Student: The target is a transcriptional regulator from Acidobacteriota: MAELKNPRLRALQSRDAIELLSDKWRIPILHVLSPAPLRSGELQKAMSEVSPKVLTQTLRRMERDGLISRMVYPVVPPKVEYRITSMGRSLLGPLRDLCLWAKAHGKERDQARRNFDRKQENRPAALSH

The starting nanobody, numbered sequentially, is: QVQLVESGGGLVQAGGSLRLSCAASGSTFGIDWMGWYRQAPGKQRDFLAVIFFNDLTFYADSVKGRFTISRDNAKNTAYLQMNSLKVEDTAVYYCAAQNLDEGYTTYWGQGTQVTVSS

Folding the sequences together gives this model.
């Protein structure tokens, strides 16, 4: 409640949207699910870069945030599918804009990093803290 | 920008085969997946098949065993081989692709008509 009285702290609450992208695998998972729902095994095959444990954890967080849904069909054996939700799909537009910004500034960001790293190599040790 | 052009549709007898092509042009380097959908009059657009950059494929249950998606990366072209066609397969067939370098934008072709006669 003290945060709601401070307009700067209230503005930090808008960082909730940034947290939706906190895992590096969330965007790829939305991408892979955009054509059609996938079964757990199919999704793991499409996400071969990620361990099953990390994939499961990420899917649970994405489900908790409403970006995907997990569907369990009452058959034997149980059939589990993952599907992008309408809210998850609506995130693709803002993601497009962010990705285009990142592409447009990639060389500039690379140069800034190289300049910083070069300056750090030349800093006396007493000043590097 | 990606442009998609479908071809290979037409009239075919039930039990016959058709091969659809989807040629991609423009900024094609970042395409991760290409897929096929269809829409019959008065119905929603249905997913059929998708192929990812690593050649992993997935199919709708309604077409497994009859349809095969493939691609030719040198031509930036995806194919849908349709065998054992049924009257129910009559629809406009659409190609789609998603380009990661274009902010996950999905591009659609104009569609090609497939008509299966009994």
């Amino acid at each position: 409640m003290a945060e709601l009285k401070n307009p700067r702290l209230r503005a930090l609450q808008s960082r909730d949207a940034i947290e939706l992208l906190s895992d590096k695998w969330r965007i790829p998972i939305l991408h892979v699910l955009s054509p059609a729902p996938l079964r757990s095994g199919e999704l793991q095959k499409a996400m071969s870069e990620v361990s099953p444990k990390v994939l499961t954890q990420t899917l649970r967080r994405m489900e908790r945030d409403g970006l995907i849904s997990r569907m369990v069909y009452p058959v034997v054996p149980p059939k589990v599918e993952y599907r992008i939700t309408s809210m998850g799909r609506s995130l693709l537009g803002p993601l497009r804009d962010l990705c285009l910004w990142a592409k447009a500034h990639g060389k500039e960001r690379d140069q800034a990093r190289r300049n910083f790293d070069r300056k750090q190599e030349n800093r006396p040790a007493a000043l590097s803290h | 920008q990606v442009q998609l052009v479908e071809s290979g549709g037409g009239l075919v007898q039930a039990g016959g085969s058709l091969r659809l092509s989807c040629a991609a042009s423009g900024s094609t380097f970042g395409i991760d997946w290409m897929g096929w959908y269809r829409q019959a009059p008065g119905k929603q657009r249905d997913f059929l098949a998708v192929i990812f950059f690593n050649d992993l494929t997935f199919y709708a249950d309604s077409v497994k065993g009859r349809f095969t998606i493939s691609r030719d990366n040198a031509k930036n072209t995806a194919y849908l081989q349709m065998n054992s066609l049924k009257v129910e397969d009559t629809a406009v067939y659409y190609c789609a692709a998603q380009n990661l370098d274009e902010g996950y934008t999905t591009y659609w072709g104009q569609g090609t008509q497939v008509t299966v006669s009994s």

Tutor: All structures and effects here are predictions, evaluated at the binding interface rather than measured.

Student: What does F58→M do in the nanobody's CDR2?

Tutor: It is computed to be unfavorable. F58 rests against target L38, E42 and A46, but methionine yields no reliable pose. Its flexible chain may support that patch poorly.

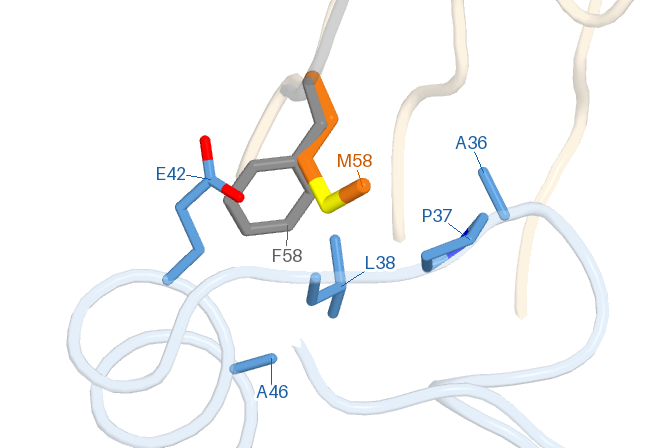
F58→M overlaid on the earlier pose near target L38, E42 and A46, with the old side chain gray, the new orange and the target blue. Throughout, dashed lines are the polar contacts of just the one model drawn; the description keeps to bonds found in a majority of the models.

Student: And G103→E in CDR3?

Tutor: This is computed to be unfavorable too. Glycine only grazes target L92, L95, R96 and C99, and glutamate leaves the pose uncertain, perhaps because a charged group fits badly there.

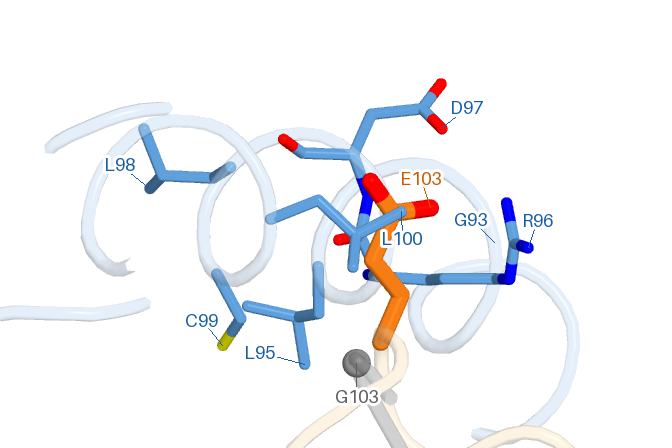
G103→E overlaid on the earlier pose near target L95, R96 and C99.

Student: What about F52→L in CDR2?

Tutor: The computed effect is strongly unfavorable. F52 lies against target V32, and leucine gives no dependable pose. Both are hydrophobic, so the ring's size or flatness probably matters.

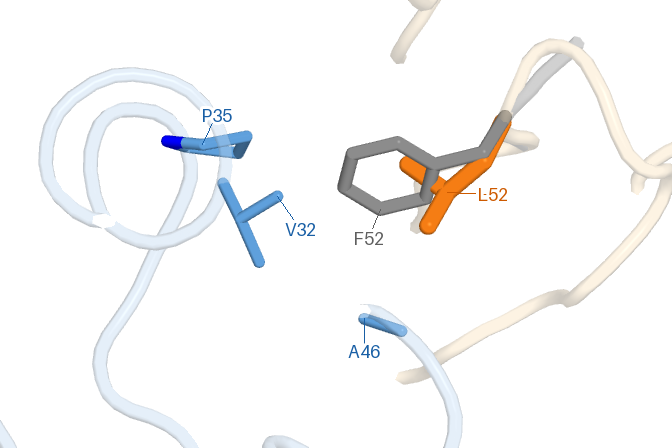
F52→L overlaid on the earlier pose near target V32, P35 and A46.

Student: How does D32→L in CDR1 fare?

Tutor: It is computed to be very unfavorable. Aspartate touches and hydrogen-bonds to target H31. Leucine cannot make that bond and may offer little in exchange; its pose is unresolved.

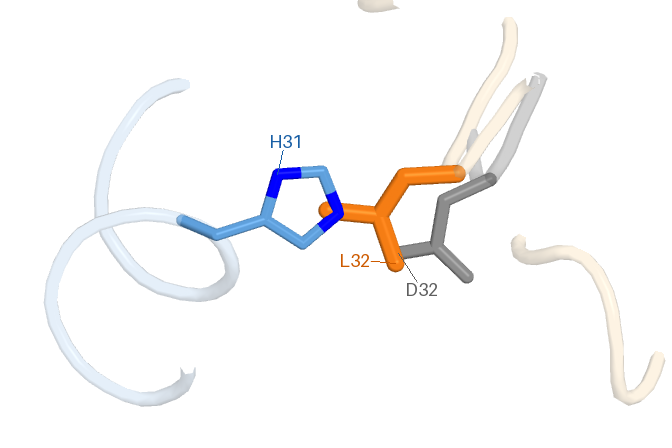
D32→L overlaid on the earlier pose beside target H31.

Student: What happens with G103→D?

Tutor: That is computed to be unfavorable. Aspartate finds no lasting contact, and the nanobody shifts, separating its D32 from target H31 and its L56 from target K45. Neither acid seems to suit this spot.

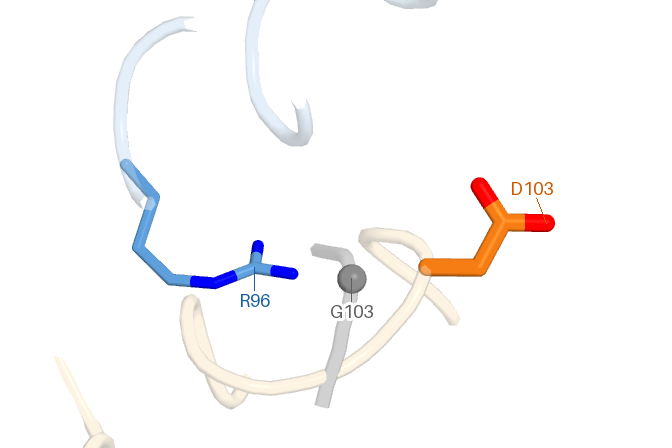
G103→D near target R96, with the old binder overlaid on the new pose.

Student: And D32→F + G103→S?

Tutor: Together they are computed to be about neutral, so the starting design remains the current lead. F32 gives up the hydrogen bond but leans on target H31 and V32, while S103 just brushes target R96. Their separate effects are unknown.

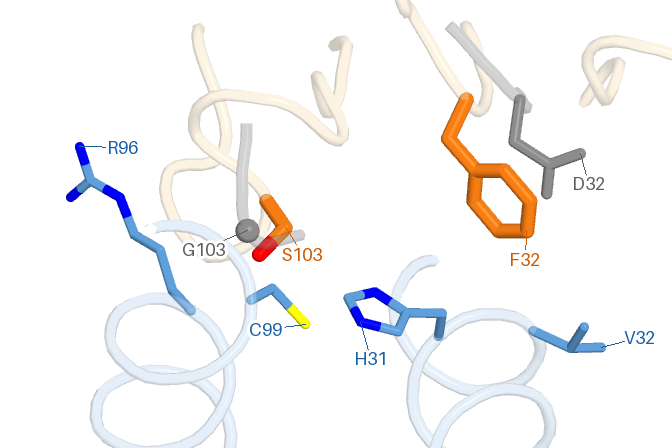
D32→F + G103→S with target H31, V32, R96 and C99.

Student: What does W33→V do in CDR1?

Tutor: The substitution is computed to be highly unfavorable. Tryptophan spans target H31 and P35, a surface valine is probably too small to cover, and no convincing pose emerges.

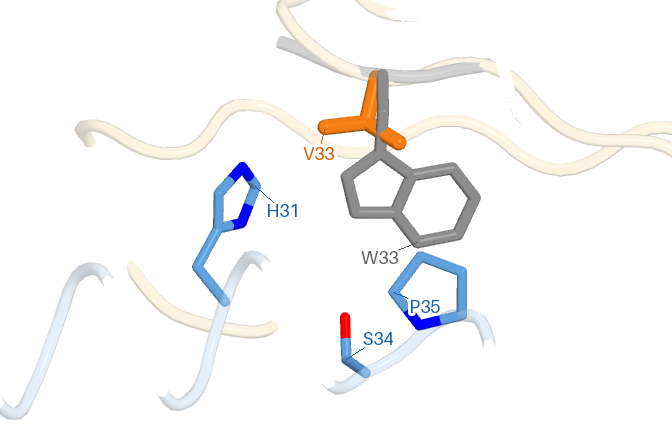
W33→V overlaid on the earlier pose near target H31, S34 and P35.

Student: How about V50→N in CDR2?

Tutor: It comes out strongly unfavorable in the computation. V50 sits against target P35, and asparagine leaves the placement uncertain. A polar amide likely makes a poor partner for proline's nonpolar ring.

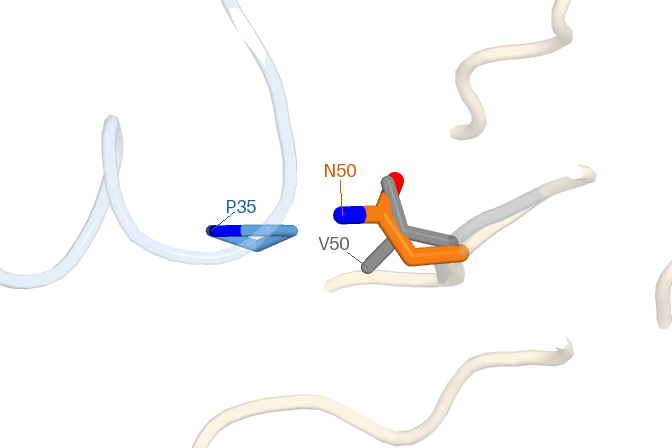
V50→N overlaid on the earlier pose beside target P35.

Student: What about L100→M + D101→R in CDR3?

Tutor: The pair is computed to make little difference and is not kept. Leucine's contact with target H31 gives way to a backbone hydrogen bond from M100 to target R96. D101 hardly reaches the target, whereas R101 brings positive charge near target K103. Gains and costs may cancel.

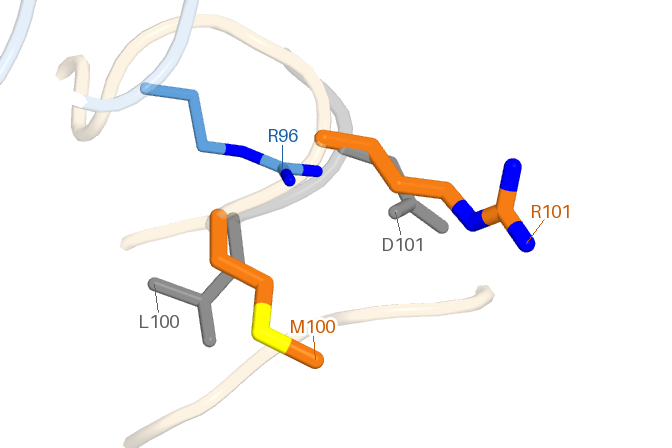
L100→M + D101→R near target R96, with the old binder overlaid on the new pose.

Student: And F58→V?

Tutor: This candidate is computed to be favorable and becomes the current lead. Valine keeps target L38 and E42 but releases A46, and nanobody N54 gains a hydrogen bond to the target's K45 backbone. A short, branched side chain may let CDR2 settle in a way phenylalanine and methionine do not.

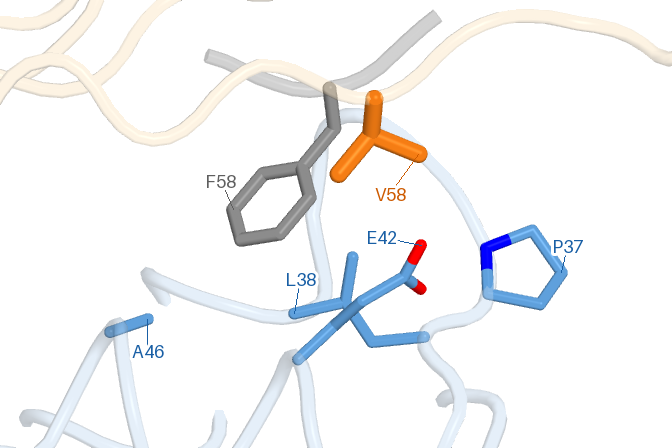
F58→V with target P37, L38, E42 and A46.

Student: From there, what does V58→Y do?

Tutor: It is computed to be strongly unfavorable. Tyrosine retains target L38 and E42 and even hydrogen-bonds to the E42 backbone, but nanobody N54 loses its bond to target K45. The ring's bulk seems to cost more than the new bond returns.

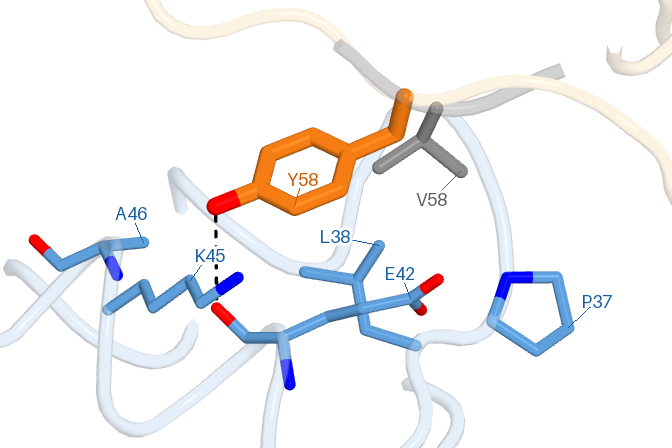
V58→Y with target L38, E42, K45 and A46.

Student: What about D101→N?

Tutor: The computed effect is essentially neutral, so D101 stays. Aspartate skims target K103, while N101 makes a backbone hydrogen bond to it, without evident benefit.

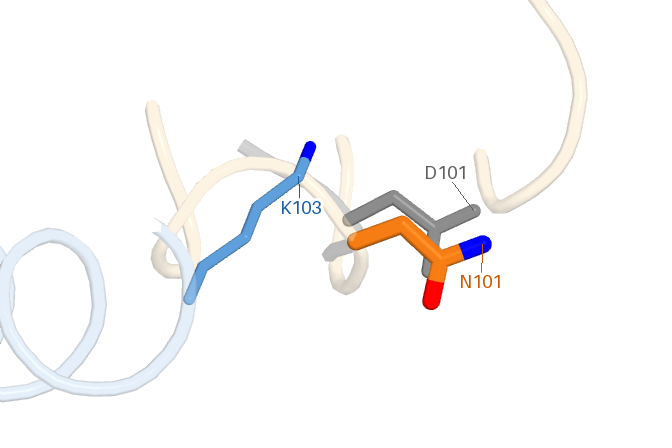
D101→N beside target K103.

Student: How does L56→S in CDR2 fare?

Tutor: It is computed to be favorable and joins the current lead. Leucine touches target K45 and A46; serine keeps only K45. Nanobody F52 now reaches A46, and N54 gains hydrogen bonds to the target's A46 backbone and S48. The smaller residue plausibly makes room for its neighbors.

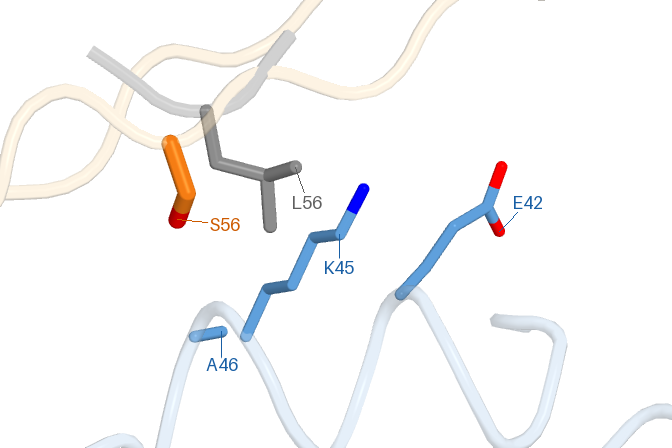
L56→S with target E42, K45 and A46.

Student: And Q98→P in CDR3?

Tutor: That one is computed to be unfavorable. Glutamine hydrogen-bonds to target H31 and S34, whereas proline merely touches H31, and the pose moves. Nanobody Y104 trades target I27 for L92, F47 leaves target P35, and N54 loses target S48. Lost polar bonds and a stiffer backbone could both contribute.

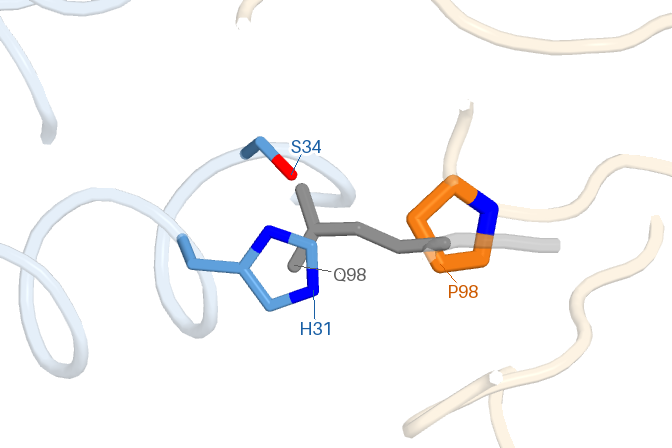
Q98→P with target H31 and S34.

Student: What does D32→Y + Q98→E give?

Tutor: The combination is computed to be favorable, and both enter the current lead. D32 by now only grazes target V32, while tyrosine lies against H31 and V32. E98 keeps the hydrogen bond to target H31 but drops S34. Nanobody F52 gains target P35, though N54 loses target S48 and Y104 loses target I27. Broader aromatic contact may help, but neither substitution can be credited alone.

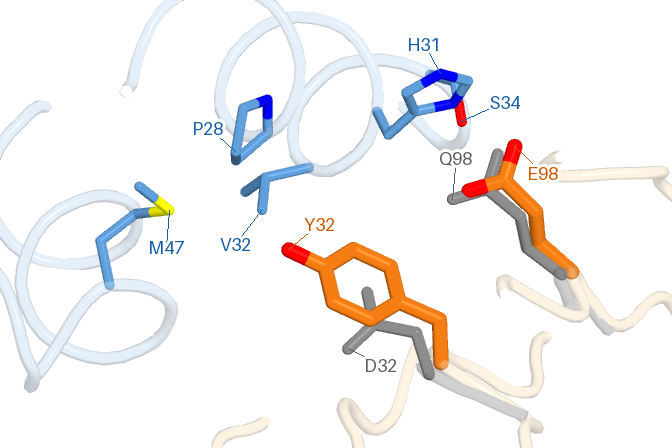
D32→Y + Q98→E with target P28, H31, V32 and S34.

Student: What about V58→F in this background?

Tutor: It is computed to be markedly unfavorable. Phenylalanine adds target A46 to valine's L38 and E42 contacts, but the current lead's salt bridge from framework D61 to target R39 disappears. Again, a ring here appears to disturb contacts nearby.

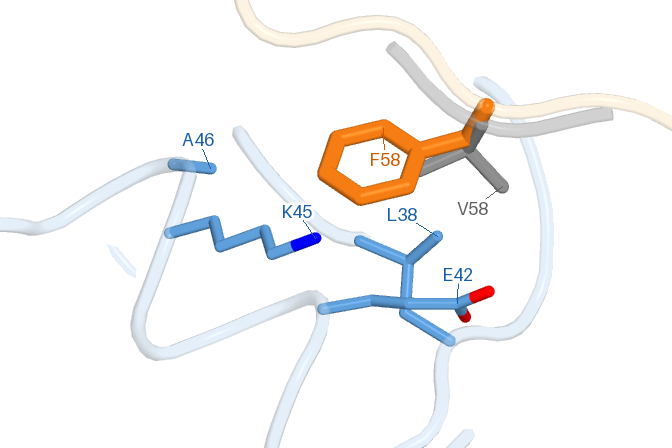
V58→F with target L38, E42, K45 and A46.

Student: And N54→P in CDR2?

Tutor: The computed result is strongly unfavorable. Asparagine hydrogen-bonds to the target's K45 backbone, while proline makes no persistent contact. It has no hydrogen-bond donor and may also distort the loop.

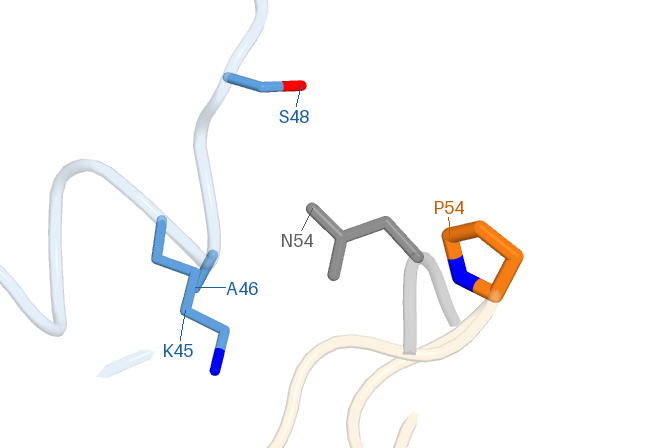
N54→P with target K45, A46 and S48.

Student: Which design is best overall?

Tutor: The one carrying D32→Y + L56→S + F58→V + Q98→E, computed to be far more favorable than the start, with a confidently predicted interface: QVQLVESGGGLVQAGGSLRLSCAASGSTFGIYWMGWYRQAPGKQRDFLAVIFFNDSTVYADSVKGRFTISRDNAKNTAYLQMNSLKVEDTAVYYCAAENLDEGYTTYWGQGTQVTVSS

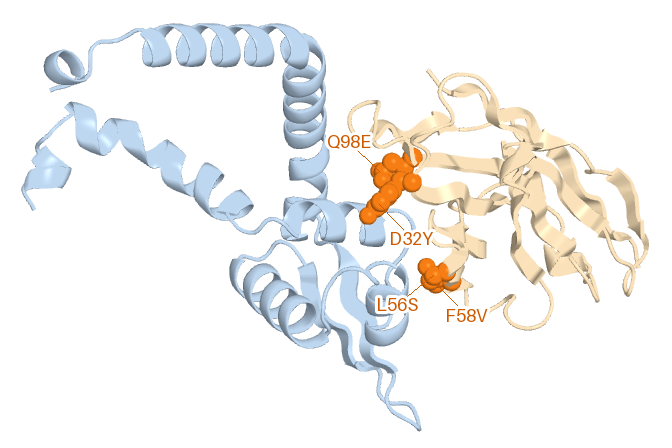
The final complex, with the target pale blue, the nanobody pale orange and substituted side chains as orange spheres.

Student: What does this target want from a binder?

Tutor: The predictions favor nonpolar cover around target P35, supplied by nanobody W33, F47, V50 and F52, with Y37 hydrogen-bonding to its backbone. At target H31 and V32, they favor aromatic Y32 paired with a hydrogen-bonding E98, while Y104 lies against target H31 and C99.

Along target L38 to A46, they favor compact residues: valine at nanobody position 58 and serine at 56, with N54 bonding to the target's K45 backbone. Nanobody D61 adds salt bridges to target R39 and K79.

They argue against shrinking the nanobody's W33 or F52, and against asparagine at 50, leucine at 32, rings or methionine at 58, acids at 103 and proline at 54 or 98.